Engineer: The target, from DNA polymerase III subunit alpha of Arachidicoccus rhizosphaerae, presents strands rich in aromatic and aliphatic side chains, bordered by charged loops. How does a 94-residue minibinder cover that greasy surface while satisfying its polar rim?

The target sequence is: MTCLGYLVCIKHTATKKDQRRLHFGNFLDPEGAWLDTVHFPDSAANFPFRGRGFYAFTGIVMEDFGVLTVSVTFMEKVGIKTG

The starting binder is: RRYLSAEELRAADEFMDFVLRLAERYRGRPDARELFRALIRAFMGFIAAFYLYGRPDAGDVRAMERALERLRERDPEAYEQARRKYERFLRLVQ

The two are predicted to dock like this:
């Protein structure tokens, strides 16, 4: 299932001493609500952020302390034509 | 599914950036919060319609017009700026 969102902010941090970075996205979802995403290193490498804008993404919904977060397993920026 | 061009996407981004900056100016005013949620929701749905179905339907258009009218009632100057950006986007996608 594809979820559409508007990316407002990206954050990242090192998760291990090997300097692999987790990326976190702050999206607005189609209902206008905030949606947090987490991009593990492999996902972020395969589906890179391309700046602010509209994205379609797929992932696994996780709940942590009553807050929903999506672990992204596929992402593309809306409207980019790939050759 | 329909692709938006880089120019169309830039116009859409300009609208969203304006709306998000405007919403920040109104932070802490609860009735304004609902207005901007409705406006963001309407435009997100409008863009989703292009992505999923190739173009918005009449309901999507009416949702945008209703949300913009609510903005006009609250902030006519912001409405004029938002309206211009929205209409620029519409001209590009036609």
């Amino acid at each position: 299932m594809t979820c559409l969102g508007y990316l407002v902010c990206i954050k990242h941090t090192a998760t291990k001493k090997d300097q692999r970075r987790l990326h976190f996205g702050n999206f607005l979802d189609p209902e206008g609500a905030w949606l947090d995403t987490v991009h593990f290193p492999d996902s972020a490498a395969n589906f890179p952020f391309r700046g602010r804008g509209f994205y379609a993404f797929t992932g696994i919904v996780m709940e942590d302390f009553g807050v929903l977060t999506v672990s992204v397993t596929f992402m593309e920026k809306v409207g980019i034509k790939t050759g | 599914r329909r692709y938006l061009s880089a120019e169309e996407l830039r116009a859409a981004d300009e609208f969203m950036d304006f709306v998000l900056r405007l919403a920040e100016r109104y932070r802490g005013r609860p009735d304004a919060r609902e207005l901007f949620r409705a406006l963001i929701r309407a435009f997100m749905g409008f863009i989703a319609a292009f992505y999923l179905y190739g173009r918005p339907d009449a309901g999507d258009v009416r949702a945008m017009e209703r949300a913009l009218e609510r903005l006009r009632e609250r902030d006519p100057e912001a409405y004029e700026q938002a309206r211009r950006k929205y209409e620029r986007f519409l001209r590009l996608v036609q």

Analyst: All structures and outcomes here are computed, so any verdict on binding is a prediction from a modelled interface, not a measurement. Binder helix 1 lies over target Y6 and F54, helix 2 reaches from target L28 to V78, and the N-terminal loop sits by target G79.

Engineer: The first trial combines L4->F in that loop with R41->I and M44->F in helix 2. Binder L4 grazes target G79, R41 forms a salt bridge with target E31, and M44 rests on target L4, G5, Y6, P30 and F54.

Analyst: The set is expected to help and becomes the parent sequence. F44 adds target L28 and D29, F4 makes a backbone hydrogen bond with target G79, and I41 keeps only packing against target E31. A broad ring may suit the patch under position 44, but no mutation is isolated.

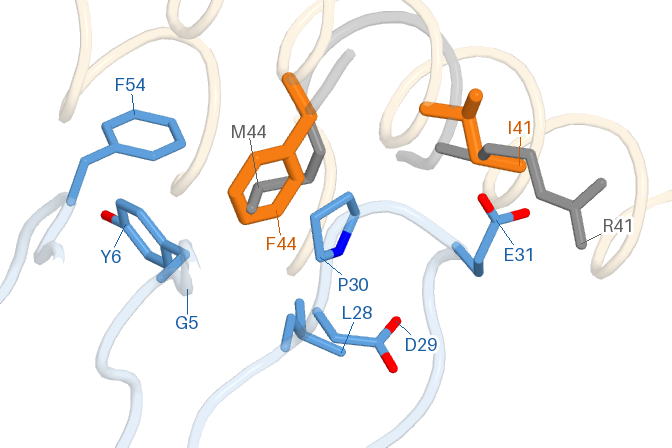
M44->F and R41->I near target Y6, P30, E31 and F54, with old side chains gray, new ones orange and target residues blue. The close-ups each come from a single predicted structure, whose polar contacts are dashed; the description keeps to bonds found in a majority of the models.

Engineer: What about L20->F with F44->M? L20, in helix 1, touches target Y6 and L28, while F44 covers the central patch.

Analyst: They are expected to hurt. No reliable pose emerges, so contacts cannot tell us why.

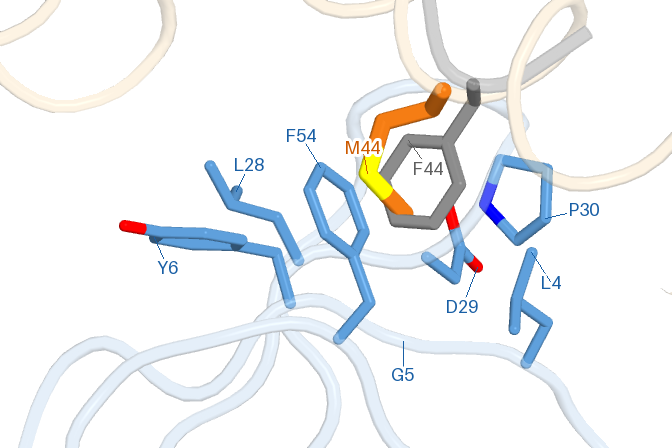
F44->M near target Y6, P30 and F54.

Engineer: Take D13->F, R37->N and F44->S. D13, in helix 1, skims target Y6 and its neighbors; R37, in helix 2, pairs with target E31; F44 is central.

Analyst: Expect these to hurt badly. The binder has no dependable placement. Serine probably leaves the hydrophobic patch uncovered, though the other mutations may contribute.

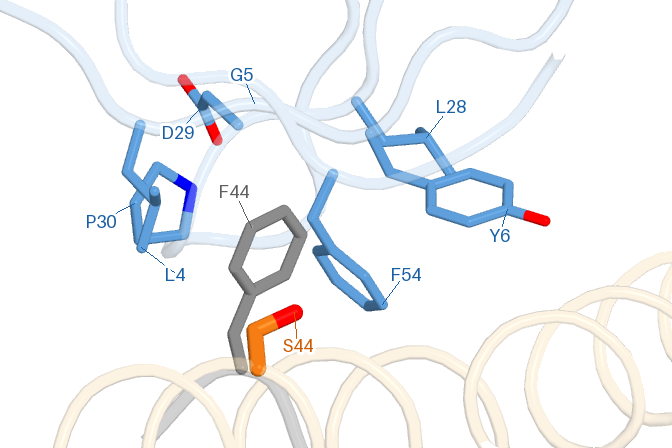
F44->S overlaid on the earlier design's pose, near target Y6, P30 and F54.

Engineer: And R37->S alone, replacing the arginine that makes a salt bridge and a hydrogen bond with target E31?

Analyst: Predicted binding is essentially unchanged, and the parent sequence stays. S37 hardly reaches target E31, so that pairing seems dispensable, perhaps because water competes for it.

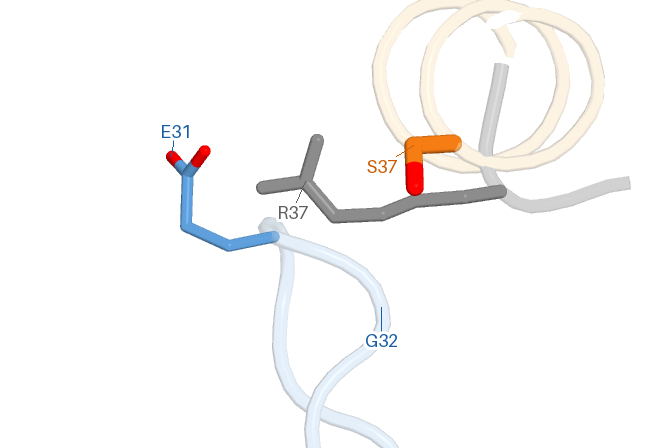
R37->S beside target E31 and G32.

Engineer: Suppose F4->L accompanies F44->L. F4 bonds to the backbone of target G79, and F44 spans target Y6, P30 and F54.

Analyst: That is expected to hurt a great deal, and no trustworthy pose remains. Hydrophobicity alone may not suffice at 44, although position 4 changes too.

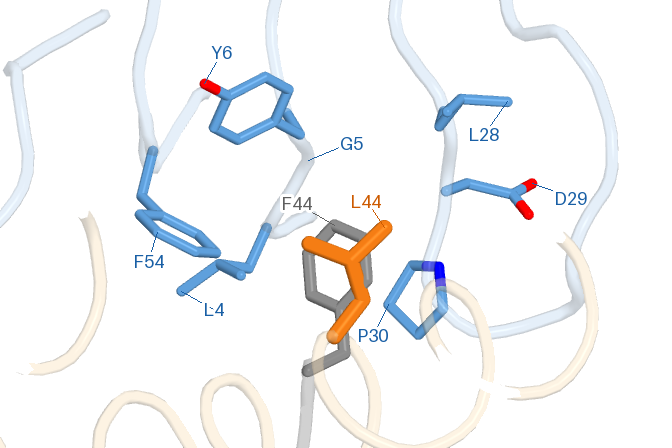
F44->L near target G5, Y6, P30 and F54.

Engineer: How does L20->I fare, where leucine lies against target Y6 and L28?

Analyst: This mutation is expected to help, so it joins the parent sequence. I20 keeps the same partners, and binder Y51 gains packing on target E76. Branching nearer the backbone may give a snugger fit.

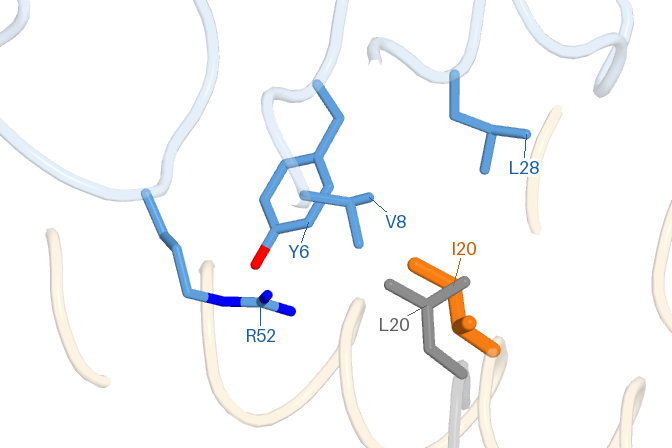
L20->I near target Y6, V8 and L28.

Engineer: Consider M16->I in helix 1 and I47->M in helix 2. Both old residues touch target F54, and M16 also meets target Y6.

Analyst: The exchange is expected to hurt severely. Without a credible pose, I can only suspect that shape matters around target F54.

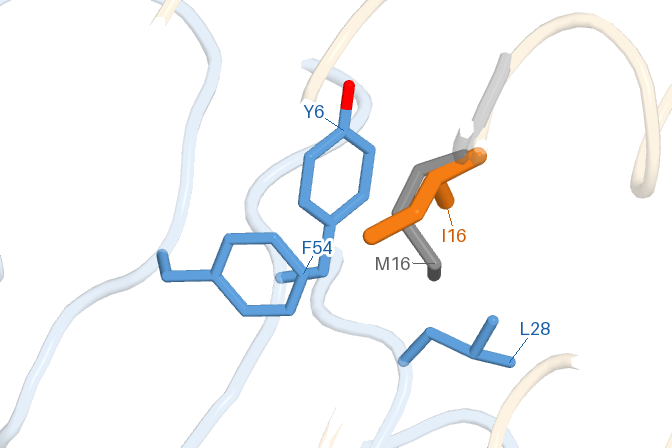
M16->I overlaid on the earlier design's pose, near target Y6, L28 and F54.

Engineer: What of E8->A and A23->Q, both in helix 1 and neither in steady contact with the target?

Analyst: Together they are expected to help, and both carry forward. Neither new residue makes a lasting contact, though binder D13 gains a hydrogen bond to target Y6. The effect may be indirect.

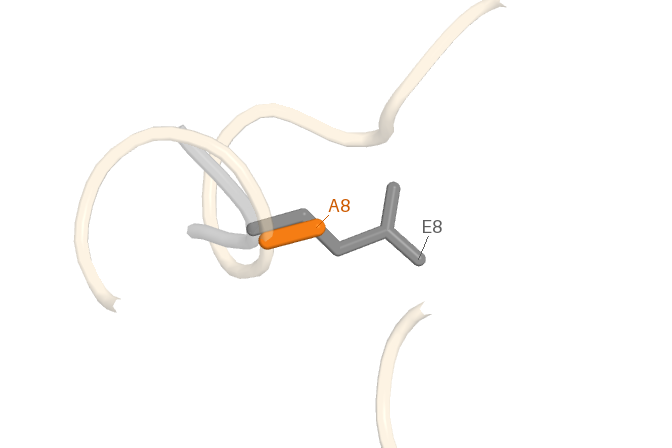
E8->A, with no target residue close enough to draw.

Engineer: Now A12->P in helix 1 and I40->F in helix 2. A12 brushes target F54, and I40 lightly meets target L28, D29 and G32.

Analyst: These are expected to hurt heavily. P12 packs on target F54 and F40 on target L28 and G32, but binder I20 loses target Y6. Proline lacks the backbone NH a helix uses, so distortion is a plausible cause.

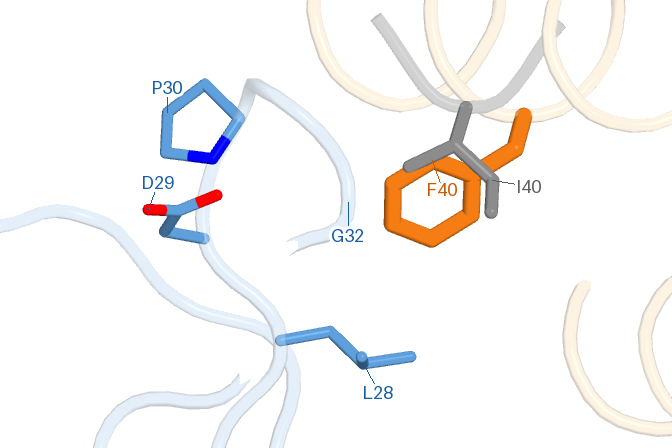
I40->F near target L28, P30 and G32.

Engineer: Then Y3->V with F36->L? Y3, in the loop, lies on target I80 and K81; F36, in helix 2, has no stable target contact.

Analyst: The pair is expected to help and enters the parent sequence. V3 keeps only target K81, and L36 stays off the interface. Binder I20 trades target L28 for W34, while Q23 hydrogen-bonds to the backbone of target G32 and I40 packs there. Either mutation might be reseating the helices.

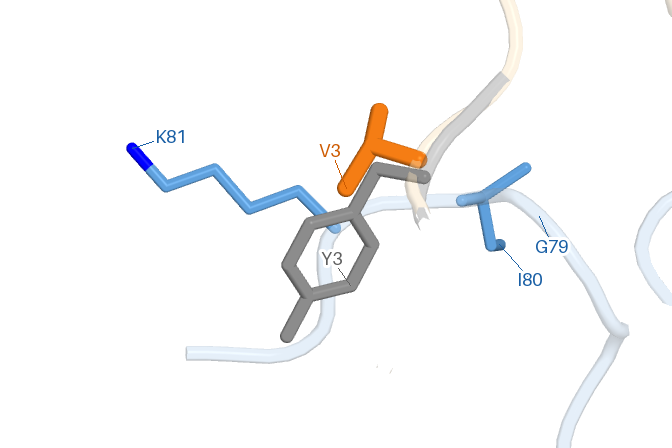
Y3->V beside target G79, I80 and K81.

Engineer: Try R2->M and D13->E. R2, in the loop, just reaches target G79, while D13 packs on and hydrogen-bonds to target Y6.

Analyst: They are expected to hurt. M2 remains marginal, and E13 gains a salt bridge with target K77, but binder I20 loses target W34 and Q23 loses target G32. The longer acid may shift helix 1.

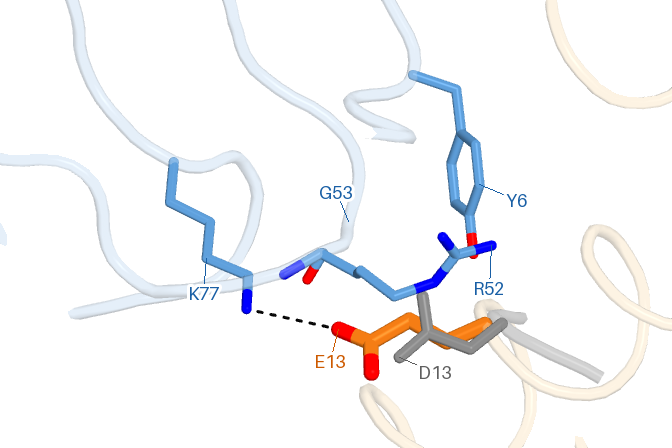
D13->E near target Y6, G53 and K77.

Engineer: What happens with F4->L, F44->M and A48->F? F4 holds target G79, F44 fills the center, and A48, in helix 2, is just within reach of target L4.

Analyst: The combination is expected to hurt greatly. F48 packs on target L4, G5, F54 and V78, but M44 loses target L4 and F54, and binder L4 bonds to target I80 instead. The new ring may crowd the center.

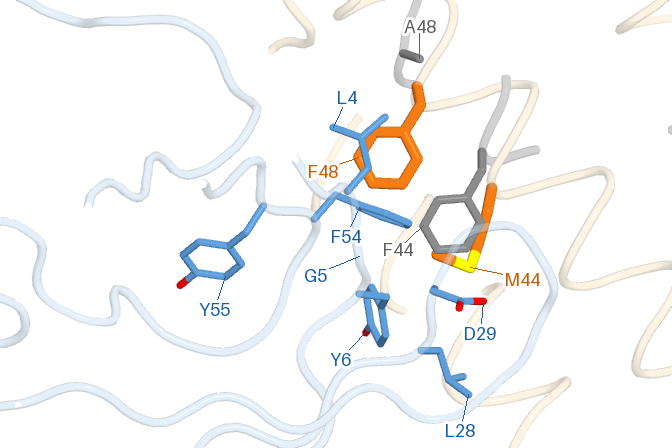
F44->M and A48->F near target L4, G5, Y6 and F54.

Engineer: How about V3->Y with Q23->L? V3 touches target K81, and Q23 bonds to the backbone of target G32.

Analyst: Expect this pair to hurt. Y3 regains target I80, but L23 has no persistent contact. Leucine's side chain cannot hydrogen-bond, which may account for part of the cost.

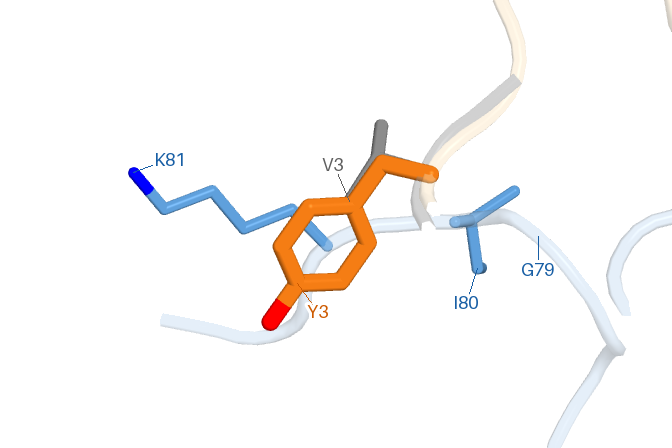
V3->Y beside target G79, I80 and K81.

Engineer: And M16->I with F44->M? M16 sits on target Y6 and F54, and F44 on target L4, G5, D29, P30 and F54.

Analyst: These are expected to hurt as well. Both keep their partners, yet binder D13 and Q23 lose their hydrogen bonds. Touching the same residues apparently does not guarantee the same fit.

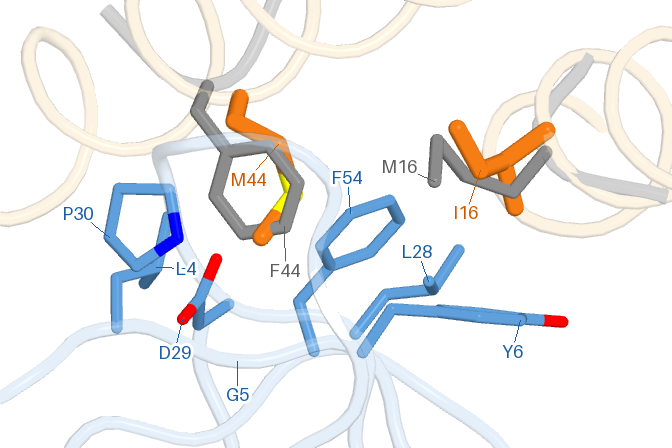
F44->M and M16->I near target Y6, P30 and F54.

Engineer: Take I40->Y and I41->Y, where I40 meets target L28 and G32, and I41 meets target E31.

Analyst: No real change is predicted, so neither is kept. Y40 adds target E31 and Y41 makes a backbone hydrogen bond with target P30, while binder I20 loses target Y6 and W34. Gains and losses may cancel.

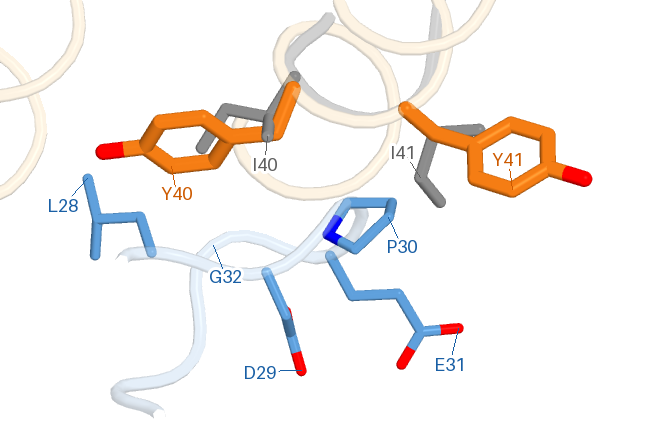
I40->Y and I41->Y near target L28, P30, E31 and G32.

Engineer: What does A48->P do alone, given alanine's faint contact with target L4?

Analyst: It is expected to hurt sharply. P48 packs on target L4, but distant contacts with target W34, G32 and E31 are lost. Proline probably bends helix 2 and misaligns the binding face.

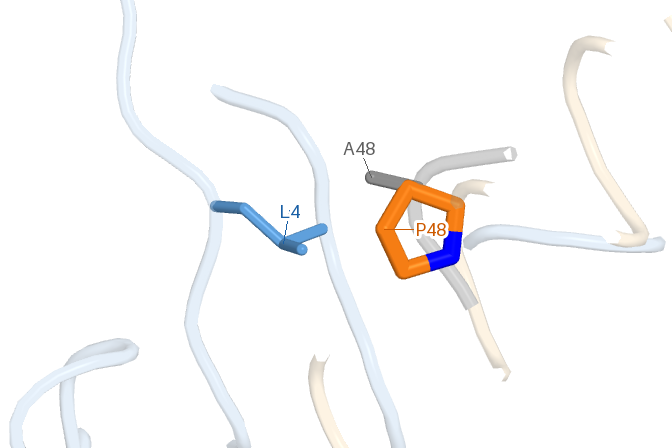
A48->P beside target L4.

Engineer: Consider F4->L with I41->R. F4 packs on and bonds to target G79, and I41 leans on target E31.

Analyst: Both starting residues return, which is expected to help, and the parent sequence takes them. Binder L4 keeps the backbone bond, so that needs no ring. R41 takes over the salt bridge with target E31 from R37, and arginine plausibly suits that acid better than isoleucine, though the credit cannot be divided.

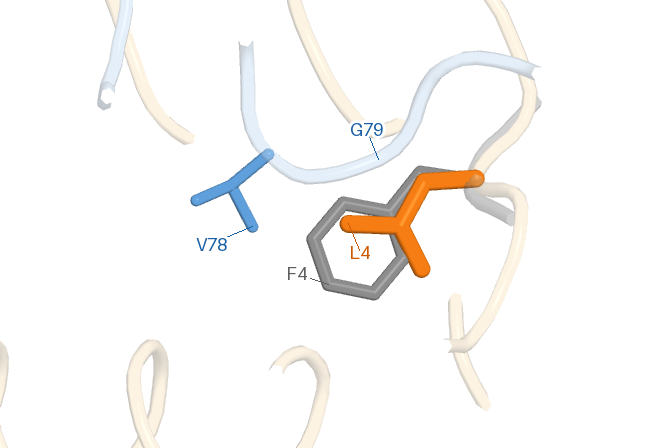
F4->L beside target V78 and G79.

Engineer: And I20->M with I47->M? I20 contacts target Y6 and W34, and I47 contacts target F54 and V78.

Analyst: Predicted binding holds about level, and the parent sequence stands. M20 moves to target V8, while M47 keeps only target F54. Flexible methionine seems tolerable in this pairing.

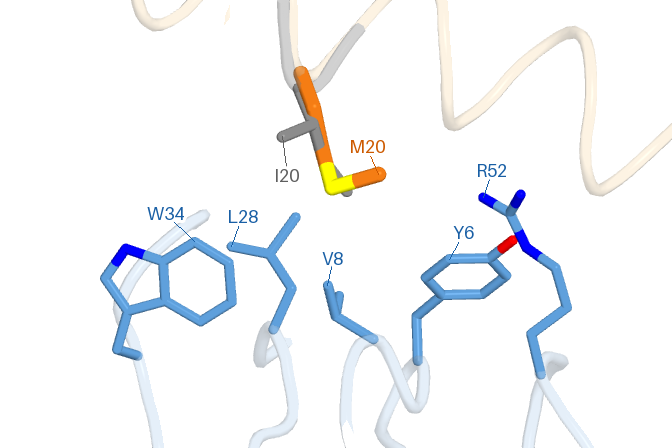
I20->M near target Y6, V8 and W34.

Engineer: Which design comes out best overall?

Analyst: The one carrying Y3->V, E8->A, L20->I, A23->Q, F36->L and M44->F. It is predicted to bind far better than the start, with a confidently modelled interface.

Its sequence is: RRVLSAEALRAADEFMDFVIRLQERYRGRPDARELLRALIRAFFGFIAAFYLYGRPDAGDVRAMERALERLRERDPEAYEQARRKYERFLRLVQ

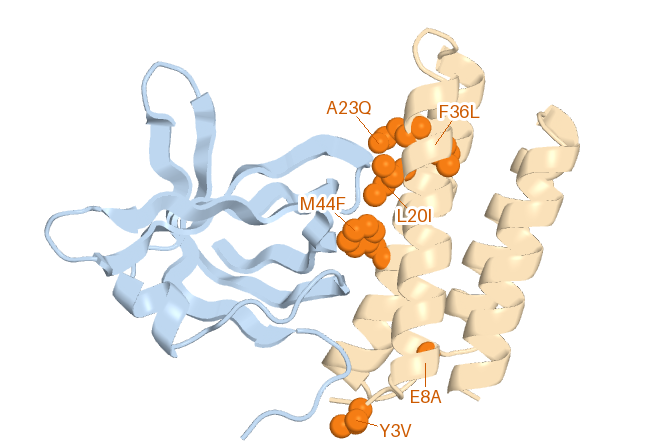
The final complex, with the target pale blue, the binder pale orange and side chains that differ from the start as orange spheres.

Engineer: So what does this target want from a binder?

Analyst: The predictions favor a hydrophobic center, with phenylalanine at binder 44 over target L4, G5, P30 and F54. Every trial replacing it is expected to hurt, though each includes other mutations. Around it, binder M16, F43 and I47 cover target F54, I20 meets target Y6 and W34, and Y51 packs on target V78 and hydrogen-bonds to target E76.

At the rim, they favor a short acid at binder 13 for target Y6, glutamine at 23 for the backbone of target G32, and arginine at 41 for target E31, all judged from combined mutations. Binder R1 and D17 pair with target E76 and R52, and the backbone of binder L4 holds target G79.

They disfavor proline within the helices, most clearly at 48, and probably bulk there too. Added contacts offer no predicted gain when the rest of the binding face slips to make room.